An exposed β-strand edge poses a chemical problem: its backbone amides and carbonyls need hydrogen-bond partners in just the right register. On this target, a PaaI family thioesterase from a Chloroflexota bacterium, such an edge lies beside helices and loops that mix small, nonpolar residues with charged ones, so a binder must suit both surfaces at once.

The target sequence: MGGLRDPPRGRGALPRRRTAGARADDLLAATRRGDLVSAAAGPLFDVFGVEVEELGEGYARLAVERSRMPLRGVRNSLNGGVVASLADAAMQLCTETVLRPGERPGPTLELSVSYLSSARGDRTTAEARLLRRGGRLAVGDVEIRDASDGAINAKARVTCGIRRDGDTGTSESTGGNQ

The starting design, a 74-residue minibinder: MIIIIEIDADRDDDDDDDSVIHMRIRLLGAVDDDDDDEAINRLIYSALLFAFDVFEETGAKSLTLIFPFPSSSS

Structure prediction before any mutation:
């Protein structure tokens, strides 16, 4: 099977029904092109070599390989800050899969991580799952696991903000209240 | 705006491998409509990396760091 790649597309006839898988596929492709969809996590991807393995509705899985980490100051395991950053990035992407028109990602408001065992595997995954999406907030859980044996290295709870264009004052709003 | 990072460990003095560590980061204050969210997230990543470097270097059982984030222009 040849390595055929699709030509660039401006727009196309979208399938009539959008499933979470189809939106997640579009988001995944944009992430791989370096588009701004993951700009909040962009430096993390560039510095740590983060790979997006899967996106789905309210779901994201990222992975890193220890051998590709340029900032390996910690012997034998991933730094806890890297683990927390992966959890945050995974939740940011998870939230992006459930954004509606006129919405964009907001900042991470709270992140809690319990570190349960050292992340010593060659490949570590971060799997984010949405628990609840409200009007302005998304809450989810992230599991950090060794890809080889499934051992859980850490568990995180993350709260992300969601912004709406109409709520933040557009360029058309010239005399808005402060 | 304030970033607060708290790291607590149930460390044995002799054996860090079995420690349970819990970390919490919170963003408090004026995280509002006109802030640059991408810049805020970059600060969160930097603060996390810094906090864990300090935590590991000092061997502390608990650490609280507070990062005041003043208005960039004023």

Every outcome here is a prediction drawn from computed structures of the complex, and nothing has been measured. The binder pairs its second strand with the target's L109 to Y115 and lays a helix alongside. Each variant edits the best binder so far, called the template.

What happens when R24H and F52I are made together? The binder's R24, on the strand, forms a salt bridge with the target's E110, while F52, on the helix, rests against the target's G80, G81 and Y115. Predicted affinity decreases, and the template stands. H24 hydrogen-bonds to E110 instead, and I52 no longer reaches G81. Losing either the charge pair or the flat ring could be responsible.

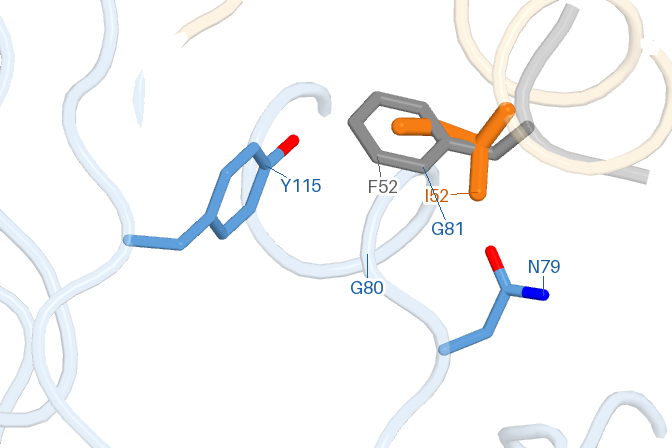
F52I near the target's G80, G81 and Y115, with the old side chain gray, the new one orange and target residues blue. Dashes in these pictures mark polar contacts in a single prediction; the description keeps to bonds found in a majority of the models.

How does D37V fare on the helix? The aspartate forms salt bridges with the target's R104 and R163 and touches G106 and P107. The variant is a better predicted binder and becomes the template. Valine gives up the salt bridges but stays against G106 and P107. This glycine-proline patch probably suits a nonpolar neighbor better than a carboxylate, which is costly to strip of water.

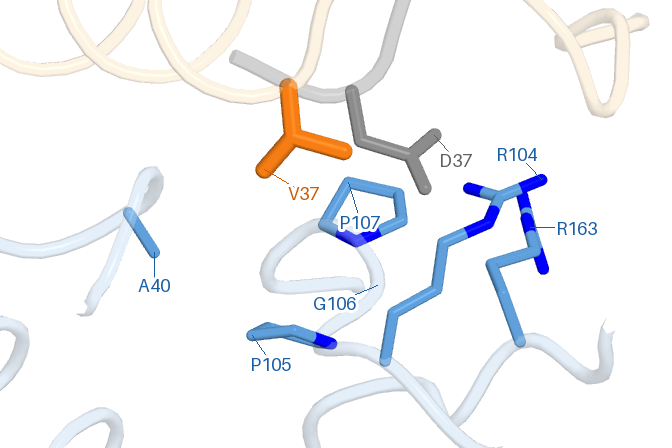
D37V with the target's R104, G106, P107 and R163.

Next door, what does E38L do? The glutamate leans on the target's A39. Predicted affinity holds about level, so the edit is not kept. Leucine touches the same alanine, suggesting that this contact has little need of a charge.

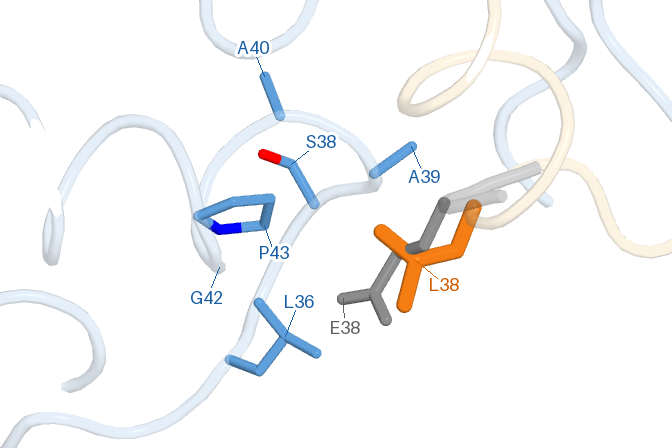
E38L beside the target's A39, A40 and P43.

What about a pair of tyrosines, R26Y and L49Y? On the strand, R26 lies against the target's E110; on the helix, L49 meets the target's G81 and V82. The variant scores far below the template and is dropped. Y26 still touches E110, but the binder's R24 loses its salt bridge there. Y49 leaves G81 and contacts L71, N79 and V82. The ring may be too bulky for that spot, though either edit could be at fault.

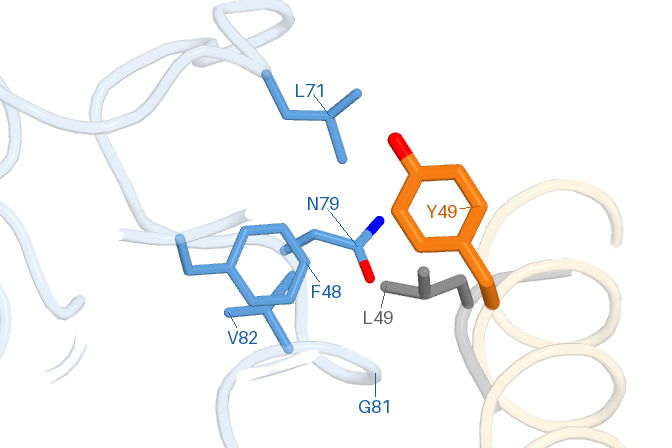
L49Y among the target's L71, N79, G81 and V82.

Does N41H make a difference? This helix asparagine only grazes the target's A40, D88, Q92 and T108. Predicted affinity increases, and H41 joins the template. The histidine settles against A40, Q92, P107 and T108, and hydrogen-bonds to D88 and the T108 backbone. Its ring appears to fill a partly polar hollow while satisfying the groups that line it.

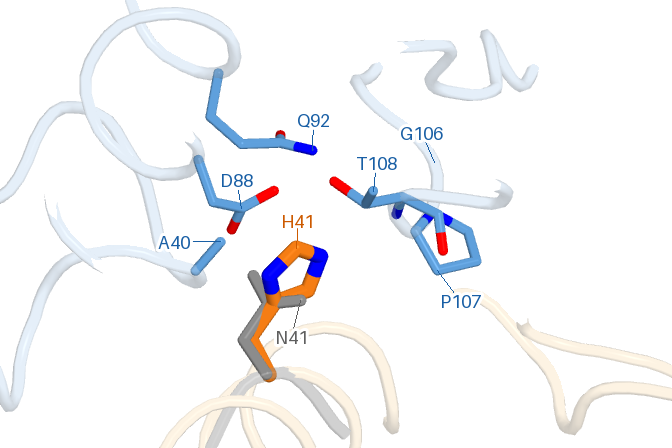
N41H with the target's A40, D88, Q92, P107 and T108.

What does F52Y bring? The phenylalanine covers the target's G80, G81 and Y115. The variant scores about even with the template, which stays. Tyrosine covers the same residues, so the ring seems to do the work, with little help from the hydroxyl.

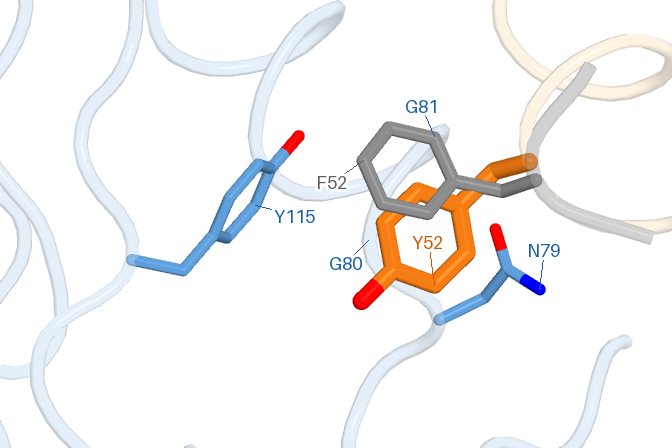
F52Y against the target's G80, G81 and Y115.

How about L43R? This leucine is on the binder's helix but has no lasting contact with the target. Predicted affinity is essentially unchanged, and the edit is left behind. Arginine finds no partner either, as expected for a position outside the interface.

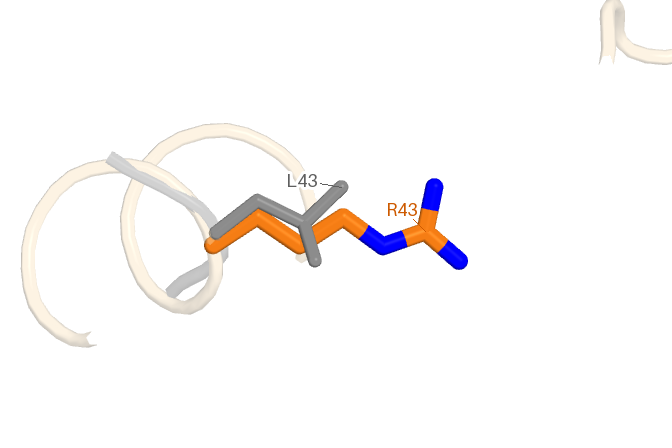
L43R, with no target residue near enough to draw.

What comes of combining I25V with F52R? The binder's I25 pairs its backbone with the target's L111 and also packs against it, while F52 sits over G80, G81 and Y115. The variant is a far poorer predicted binder and is discarded. It cannot be placed on the target with confidence, so there are no new contacts to read. A charge replacing the ring is a plausible cause, but the shorter strand residue may contribute.

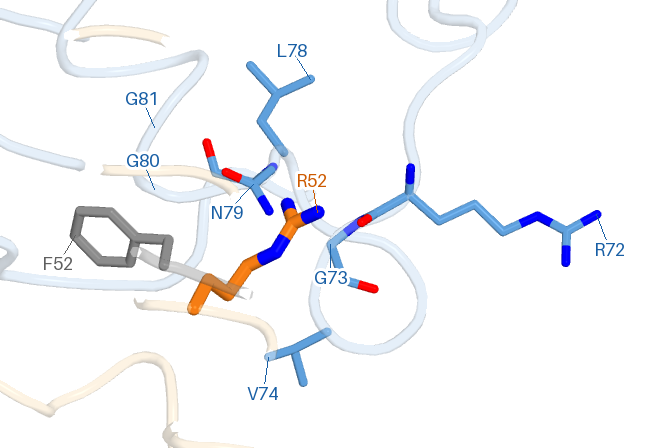
F52R, overlaid on the earlier design's pose, near the target's N79, G80 and G81.

Where do D33S and V37F lead? The binder's D33, in a loop, hydrogen-bonds through its backbone to the target's R163, and V37 touches G106 and P107. Predicted affinity stays about the same, and neither edit is adopted. Serine keeps the backbone bond, while phenylalanine additionally reaches A39, A40, Q92 and P105. There is evidently room for a ring, but the wider footprint brings this pair no clear gain.

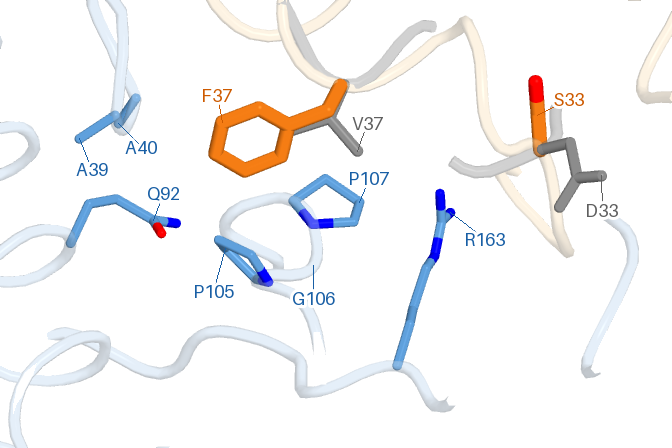
V37F and D33S with the target's A39, A40, Q92, G106, P107 and R163.

Does the branching of a side chain matter in L49I? In the current template, the leucine touches the target's L71, G81 and V82. The variant scores on a par with the template and is set aside. Isoleucine retains G81 and V82 and exchanges L71 for F48. This greasy patch seems to accept either isomer.

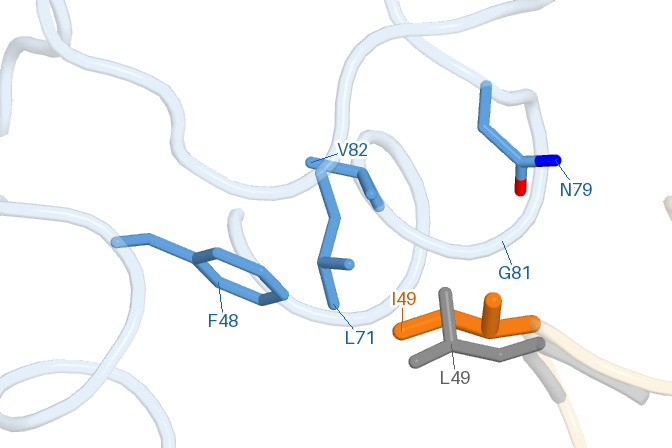
L49I among the target's F48, L71, G81 and V82.

What follows from I25L with V31T? The binder's I25 makes backbone and side-chain contact with the target's L111, and V31, in a loop, just brushes P107 and R163. The variant scores above the template and replaces it. L25 keeps the backbone bond but loses the packing, and T31 has no steady partner. Elsewhere, the binder's D35 gains a salt bridge with R163. The edited residues' contacts don't explain the gain, and neither edit can take sole credit.

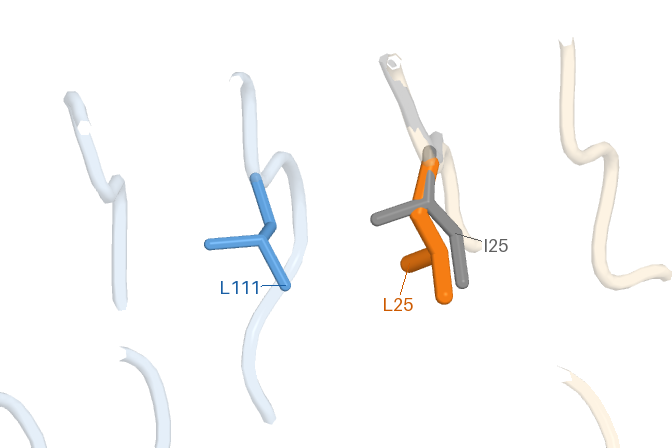
I25L beside the target's L111.

How do L49I and F52Y behave together? Here L49 touches the target's F48, G81 and V82, and F52 covers G80, G81 and Y115. Predicted affinity barely moves, so the template remains. Both replacements preserve those contacts, and I49 adds L71. Similar shapes and chemistry probably make these near-equal exchanges.

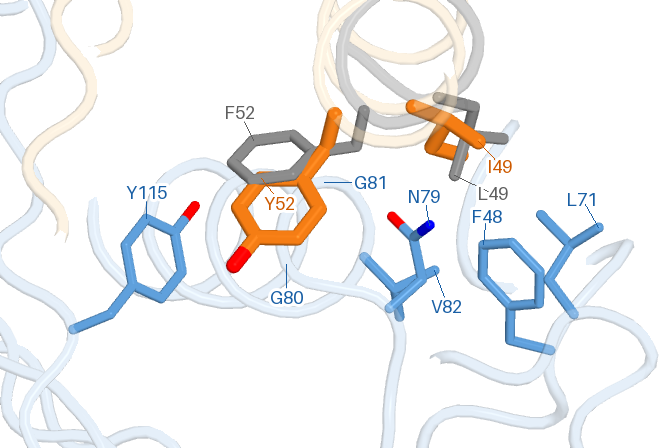
L49I and F52Y with the target's F48, L71, G80, G81, V82 and Y115.

And F52Y alone on this template? The phenylalanine again lies over the target's G80, G81 and Y115. The variant is a comparable predicted binder and is not carried forward. Tyrosine holds G80 and Y115 but slips off G81. Since I52 also lacked that contact, losing G81 by itself is unlikely to explain the first variant's outcome.

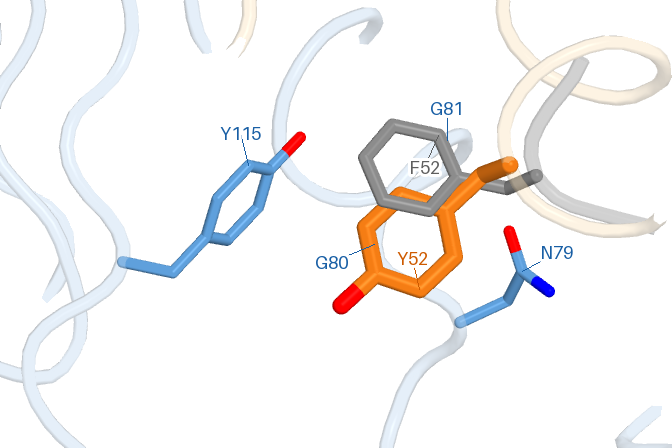
F52Y near the target's G80, G81 and Y115.

What is the effect of L27H with R42P? On the strand, L27 pairs with the backbone of the target's L109 and packs against P107 and L109; on the helix, R42 touches the target's P43. Predicted affinity decreases, and both edits are dropped. H27 keeps leucine's contacts and adds a hydrogen bond to the T108 backbone, while P42 loses touch with the target. Proline, lacking an amide hydrogen, may disturb the helix, or histidine may be too polar for its neighbors.

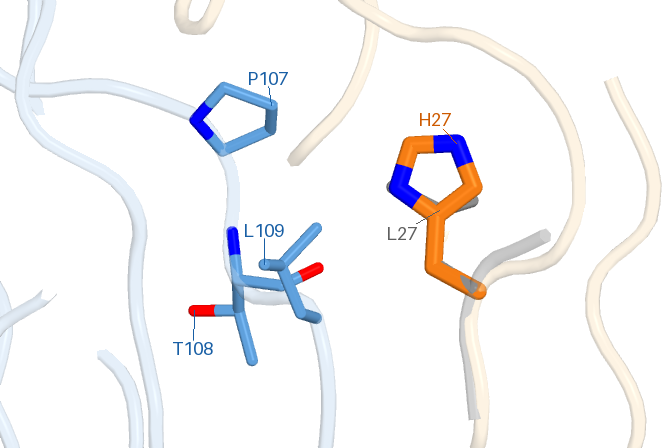
L27H with the target's P107, T108 and L109.

What do I21P and V37A do? The binder's I21 pairs with and packs against the target's Y115, and V37 now touches A40, G106 and P107. The variant scores far below the template, which is retained. P21 keeps both kinds of contact with Y115, but A37 only skims A39 and P105, and the binder's L27 loses P107. Alanine is probably too small to cover this patch, though proline could also strain the strand.

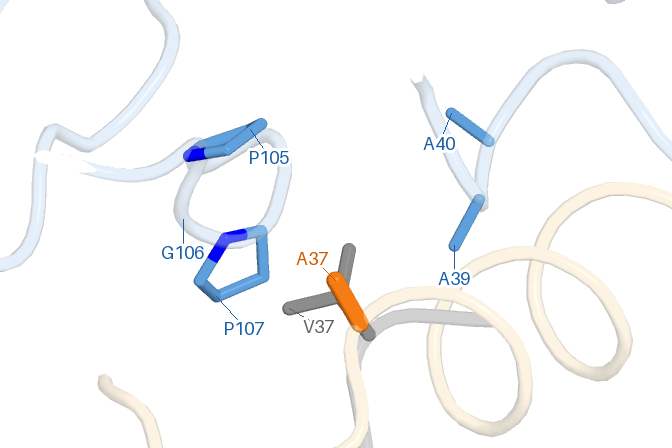
V37A near the target's A39, A40, G106 and P107.

The best design overall carries I25L, V31T, D37V and N41H. It is a far better predicted binder than the start, and its interface is modeled with confidence.

Its sequence: MIIIIEIDADRDDDDDDDSVIHMRLRLLGATDDDDDVEAIHRLIYSALLFAFDVFEETGAKSLTLIFPFPSSSS

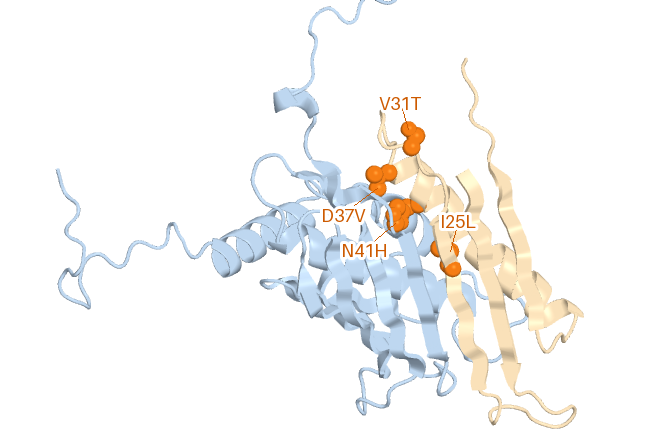
The final complex, with the target pale blue, the binder pale orange and side chains that differ from the start as orange spheres.

So what does this target want? The predictions favor a strand whose backbone, at binder positions 21, 23, 25 and 27, pairs with the target's Y115, V113, L111 and L109. The best design has nonpolar side chains at all of these.

On the helix, the clearest predicted preferences are valine over aspartate at 37, facing the target's G106 and P107, and histidine over asparagine at 41, bonding to D88 and T108. The binder's Y45, which also bonds to D88, and L48, against the target's A84, complete this face, though neither was varied. Leucine or isoleucine suits 49, and phenylalanine or tyrosine suits 52. Positions 38 and 43 look more forgiving.

The predictions lean against proline in the strand or helix, alanine at 37, tyrosine at 49, a nonaromatic residue at 52, and replacing the arginines near the target's E110. Each of those warnings comes from paired edits, so they are less certain than the preferences at 37 and 41.